Biochemist: The target is a DUF6197 family protein from Bradyrhizobium sp. SZCCHNS3053: MRKISELLTDARAIIEDKSHWTQEAHARRANGDAVFADDPGAVCFCADGAMRRAAGTTTNAKTGKLIHDDADSQYMSARNYMHVAALRVSGRAAYMGINDGDFDVPGMDPHTAILAVFSAAIDRAKSAEEIGFNGPGSA

The starting design is a 65-residue minibinder: MLDLTEKEAVQIVKGQLEFLKNDPDDRGAYNFLISVMKYLIKNSKDEELKKKMIEIKKEAIKKYG

The predicted pose of the binder on its target:
């Protein structure tokens, strides 16, 4: 089972190239259509979509909800690290608000800001893992 | 969790409640919320905050559990 810091690193890598990053949708096809993060045609992702994709989550196409499995559990843990990191980077735990530009993070555009959130989340996850804590995002 | 300040923990509680208001089935938000409130109840020296967290936790379990 992959460490949460590795999941976060993989998610960050997906969107490090701005052309693979998007706003207002989990993912998009090349034509700009909003799709689920597990859509085989997805070429760009928001921060949340990137975590869903990196974790290997599966979306129930009928309900739009994630299938509850180990991938979903790992994604939820990674998301908790992102909430704390967003709070520390911006004063608000709403990391998707940072991704979508819903509020300003001084000195950073939304893409730069969300990468900074990932980096802070990764650092915190690594620190927790060094002391032997690999649990869900409950810390 | 041990590395959260009390102020940060309160902000996380508020945020997870907002997530659950918008998606009551979000198990990650629910589990994180409960964990942070348990931390505050166990560790805070602010008795009024602890009383508030006990009541919020009770309602959250009833509504979203």

Where do they meet?

Structural biologist: Mostly along a helical stretch of the target. Binder helix 1 lies against target H83, V84 and L87, helix 2 touches N80, and acidic binder residues pair with target K65, R79, R88 and R124. These structures and all binding outcomes are predictions, so they may be mistaken. Each mutant is built on, and compared with, the incumbent, the best design so far.

Biochemist: What does M1L do?

Structural biologist: It ranks higher and becomes the incumbent. In the binder's opening loop, methionine rests on target A139, whereas leucine only grazes target R124. Binder F19 also picks up target R79, so the benefit may be indirect.

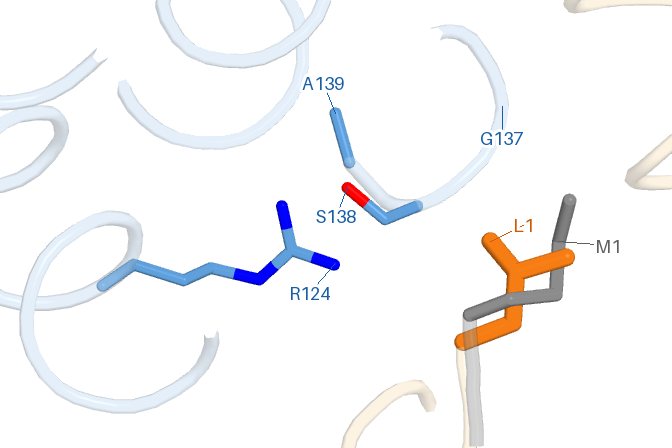
M1L, with the old side chain gray, the new one orange, and target R124, G137, S138 and A139 blue. These views use one predicted model apiece and draw its polar contacts as dashes; a bond that most other predictions lack is treated as absent in the text.

Biochemist: And L2H+Q16M?

Structural biologist: This mutant ranks far higher, and both substitutions stay. Loop position 2, previously without a steady partner, now meets target F133. On helix 1, methionine settles against target H83, which glutamine only brushes. Binder F19 loses target R79 again. Better packing against the two rings probably helps, but I can't divide the credit.

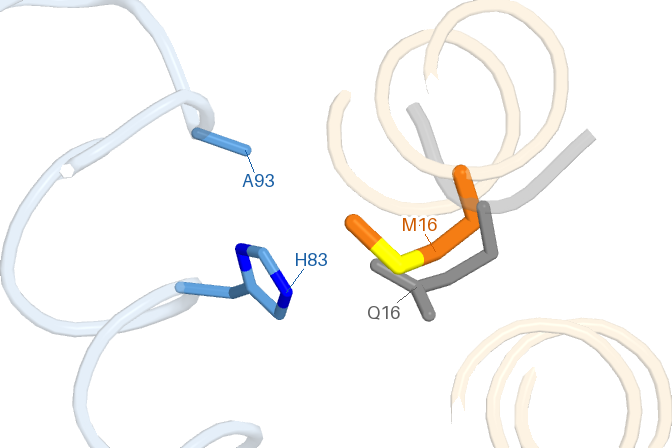
Q16M beside target H83 and A93.

Biochemist: What about F32N, on helix 2?

Structural biologist: It ranks far lower. Phenylalanine lies against target N80 and A139; with asparagine, the binder can't be placed reliably. A small polar group presumably cannot replace the ring's broad surface.

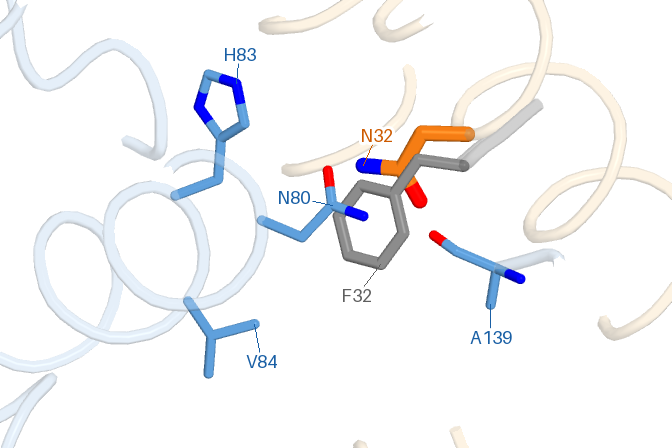
F32N with target N80, H83, V84 and A139.

Biochemist: How does E8D fare?

Structural biologist: Much lower in rank. From helix 1, glutamate leans on target L87 and forms a salt bridge with R88. The mutant has no dependable pose. Aspartate keeps the charge but is one carbon shorter, suggesting that reach matters.

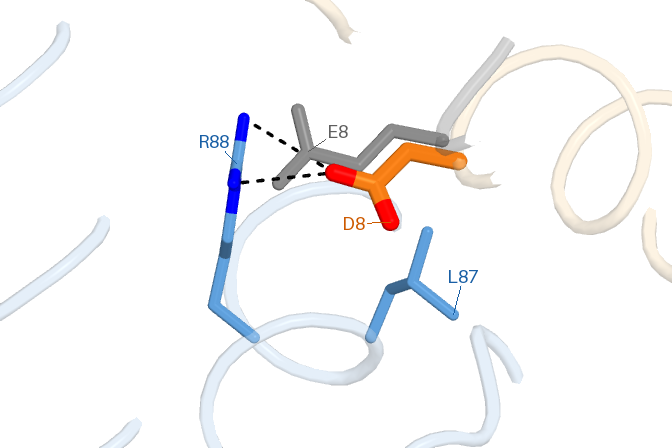
E8D near target L87 and R88.

Biochemist: Q11K+F32Y?

Structural biologist: The pair ranks far lower. In the incumbent, Q11 on helix 1 touches target L87, and F32 meets target N80 and A139. The mutant's placement is uncertain. The new positive charge, the added hydroxyl or both could be responsible.

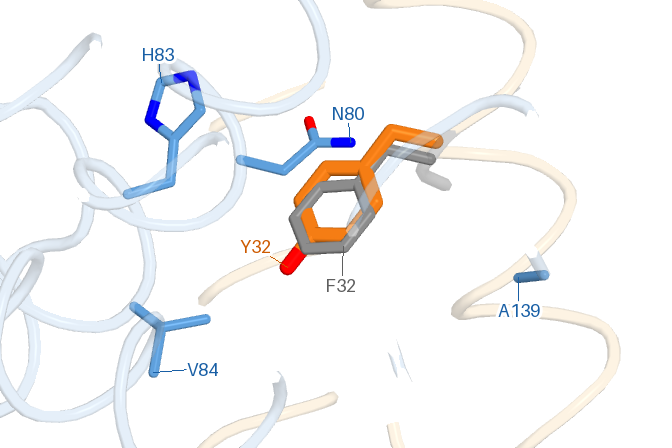
F32Y among target N80, H83, V84 and A139.

Biochemist: What happens with D3I, in the opening loop?

Structural biologist: It ranks far below the incumbent. Aspartate makes a salt bridge with target R124 and a backbone hydrogen bond to target R88. Isoleucine yields no convincing complex, perhaps because the charge pair helps hold this loop in place.

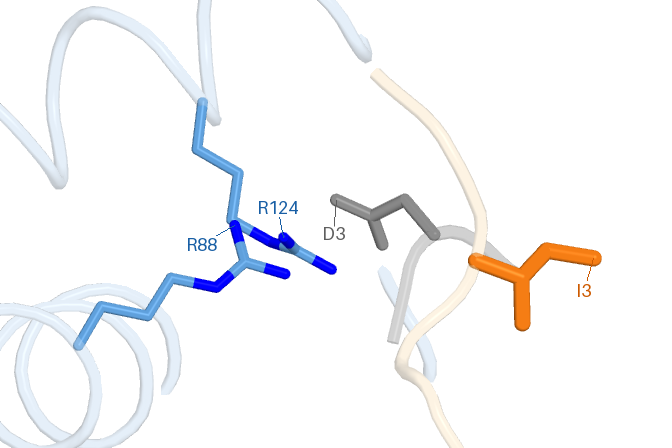
D3I beside target R88 and R124.

Biochemist: And D3Y+D26S?

Structural biologist: That also ranks much lower. It removes two loop acids, D3 facing target R124 and D26 facing target R79, and no trustworthy pose emerges. Losing the salt bridges is a plausible cause, though the two effects aren't separated.

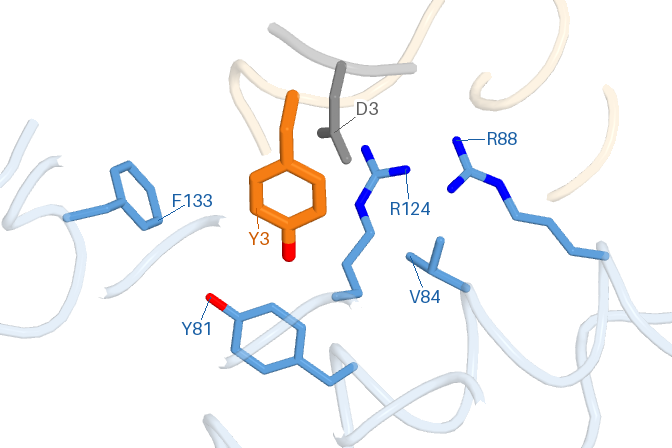
D3Y with target Y81, V84, R88, R124 and F133.

Biochemist: Where does L4D land?

Structural biologist: Far lower. Leucine covers target V84, while aspartate finds no lasting partner and the binder shifts. Binder D3 loses its bonds to target R88 and R124, and binder E8 leaves target L87 and pairs with R124. Binder F19 and F32 now reach target A94 and V84, respectively. A charge seems poorly suited to this nonpolar spot.

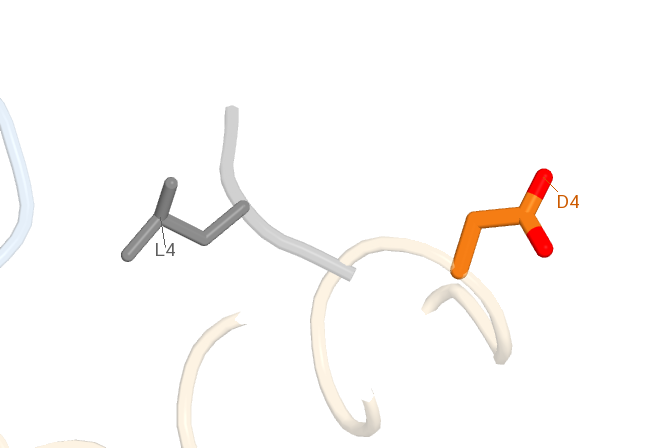
L4D, with the old binder laid onto the new pose.

Biochemist: What about I12P?

Structural biologist: The mutant ranks far lower. Isoleucine sits against target V84 and L87, and with proline the binder's position is unresolved. Proline offers less nonpolar surface and lacks the backbone NH a helix uses, so it may also distort helix 1.

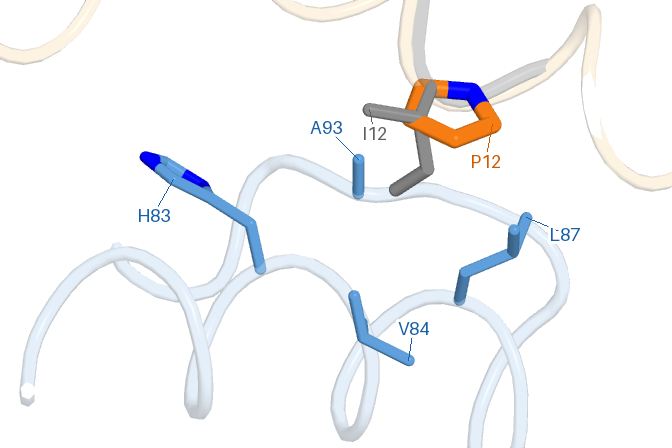
I12P laid onto the earlier design's pose, with target H83, V84, L87 and A93.

Biochemist: How does H2Y+L4F compare?

Structural biologist: It ranks much lower. Tyrosine gives up histidine's contact with target F133, which binder L1 takes over. Phenylalanine still touches target V84, but binder I12 loses that valine, and binder F32 loses target A139. The larger rings may disturb neighboring packing; neither can be blamed alone.

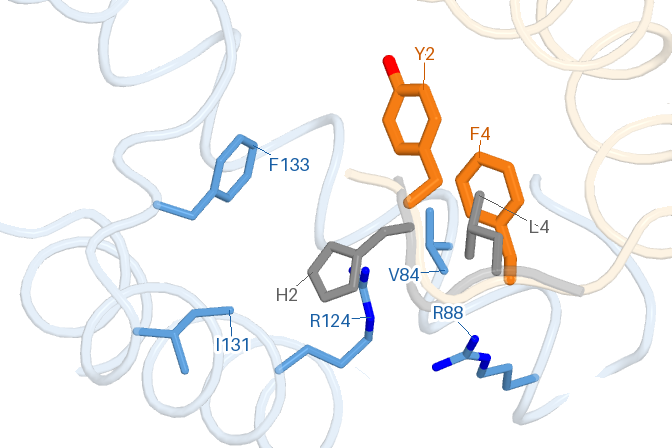
H2Y+L4F with target V84, R88, R124, I131 and F133.

Biochemist: And D26E, in the loop between the helices?

Structural biologist: It ranks far lower. Both acids form a salt bridge with target R79, so the contacts don't explain the drop.

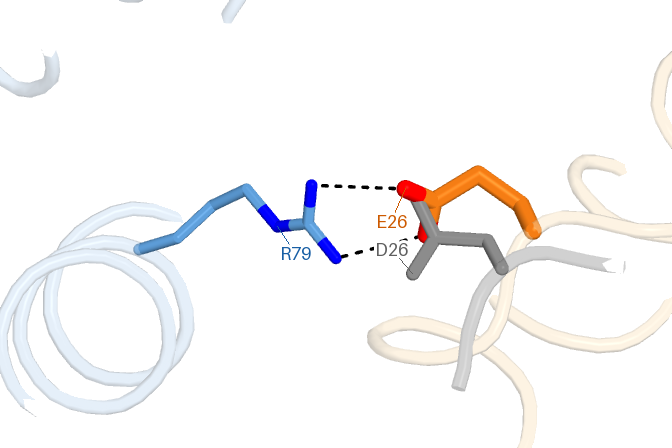
D26E beside target R79.

Biochemist: What does G28R do on helix 2?

Structural biologist: It puts the design much lower in rank. Glycine just skims target M76, R79 and N80. Arginine pairs with target D72 and lies along Y75 and M76, while binder F32 loses target A139. Despite the added contacts, its bulk may keep the helix from seating as before.

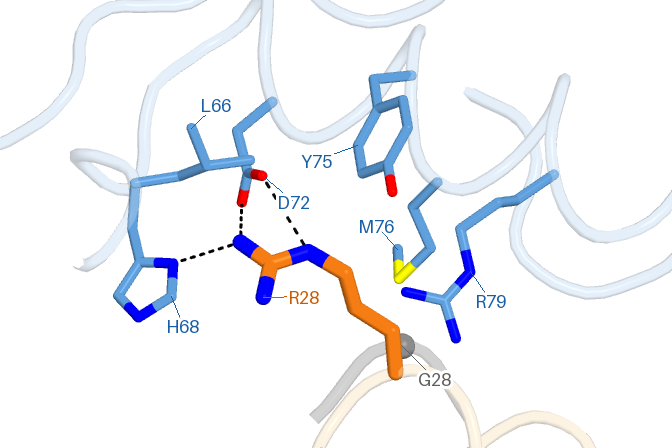
G28R with target D72, Y75, M76 and R79.

Biochemist: D25E?

Structural biologist: It ranks about level, so the incumbent stays. The loop aspartate pairs with target K65; glutamate has no stable partner, while binder F19 regains target R79. Either that salt bridge matters little or the changes offset each other.

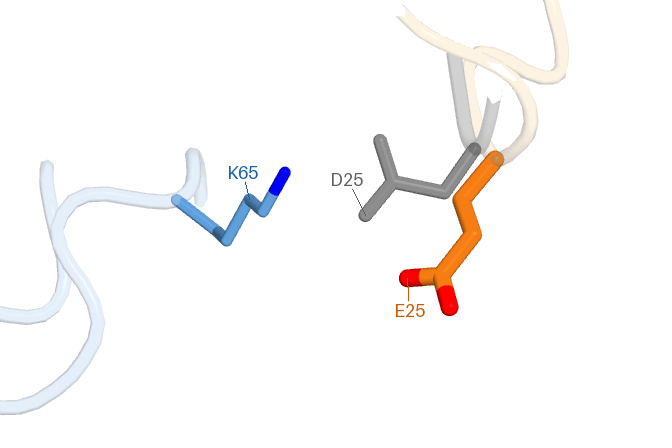
D25E near target K65.

Biochemist: How about D26H?

Structural biologist: This one ranks far lower. The salt bridge to target R79 becomes a hydrogen bond, and binder F19 loses target H83. Since glutamate also does poorly here, the position seems to favor aspartate's short geometry, with charge alone insufficient.

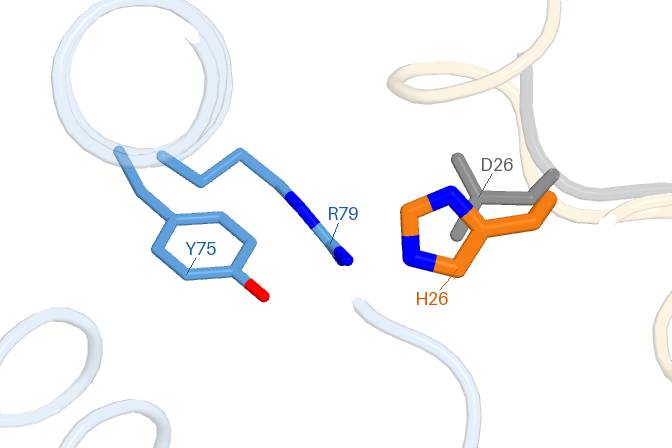
D26H beside target Y75 and R79.

Biochemist: And F32H?

Structural biologist: Histidine ranks much lower. It stays against target N80 and adds a hydrogen bond there, but loses target A139, and binder L4 comes off target V84. Together with F32N, that suggests a nonpolar ring serves better here than a polar group.

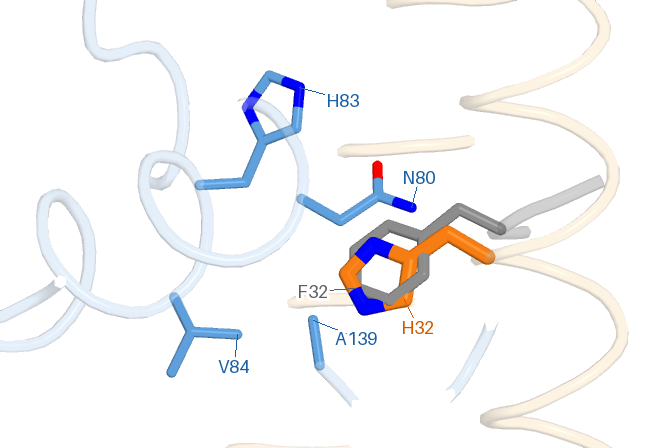
F32H with target N80, H83, V84 and A139.

Biochemist: What happens with F19L, on helix 1?

Structural biologist: It ranks higher and takes over as incumbent. Phenylalanine rests on target H83, whereas leucine meets target M96, a natural nonpolar partner. Binder R27 now packs against and hydrogen-bonds to target H68 and forms a salt bridge with D72, while binder D25 loses target K65. The smaller side chain may let this end of the binder settle differently.

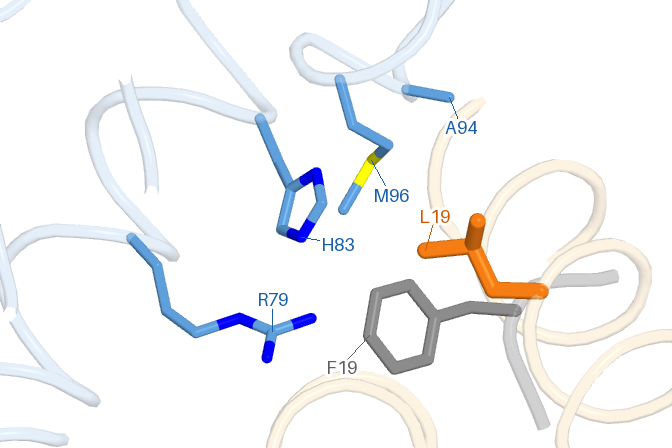
F19L among target R79, H83, A94 and M96.

Biochemist: And N22K+S35Q?

Structural biologist: The pair ranks higher, and both are kept. Position 22, on helix 1, has no persistent target contact either way. On helix 2, serine has none either, but the longer glutamine hydrogen-bonds to the backbone of target G137. Binder D3 also gains a salt bridge with target R88. The new bonds may explain the rise, but a contribution from lysine can't be excluded.

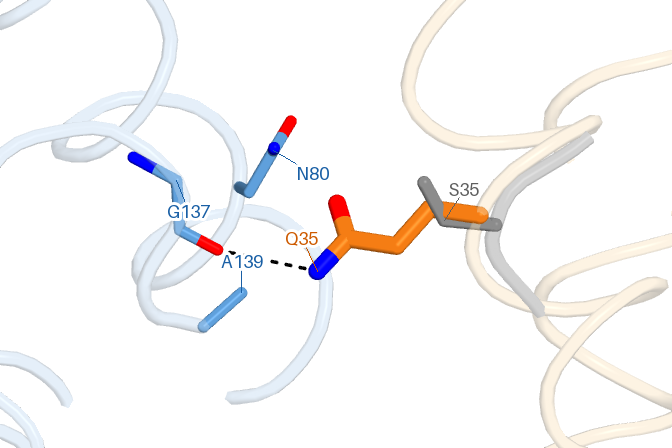
S35Q near target N80, G137 and A139.

Biochemist: Which design is best overall?

Structural biologist: The one carrying M1L+L2H+Q16M+F19L+N22K+S35Q. It ranks far higher than the start, and its interface is predicted with confidence.

Its sequence is: LHDLTEKEAVQIVKGMLELLKKDPDDRGAYNFLIQVMKYLIKNSKDEELKKKMIEIKKEAIKKYG

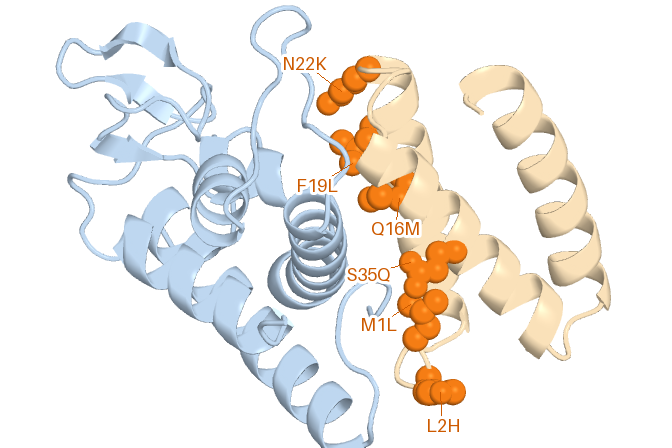
The final complex, with the target pale blue, the binder pale orange and side chains that differ from the start as orange spheres.

Biochemist: So what does this target want from a binder?

Structural biologist: The predictions favor a nonpolar center: binder L4, I12, M16 and F32 covering target H83, V84 and L87, with L19 on target M96. Around it they favor acids of particular lengths: aspartate at 3 for target R88 and R124, glutamate at 8 for R88, and aspartate at 26 for R79. At the edges, binder H2 meets target F133, binder R27 engages target H68 and D72, and binder Q35 reaches the backbone of target G137. H2, M16 and Q35 each arrive in a paired substitution, so their individual value is less certain.

The predictions disfavor polar replacements at binder positions 4 and 32, proline at 12, arginine for the glycine at 28, removing the acid at 3 or 26, and swapping acid lengths at 8 or 26. An extra hydrogen bond or salt bridge appears to be a poor trade when it disturbs the packing around binder F32.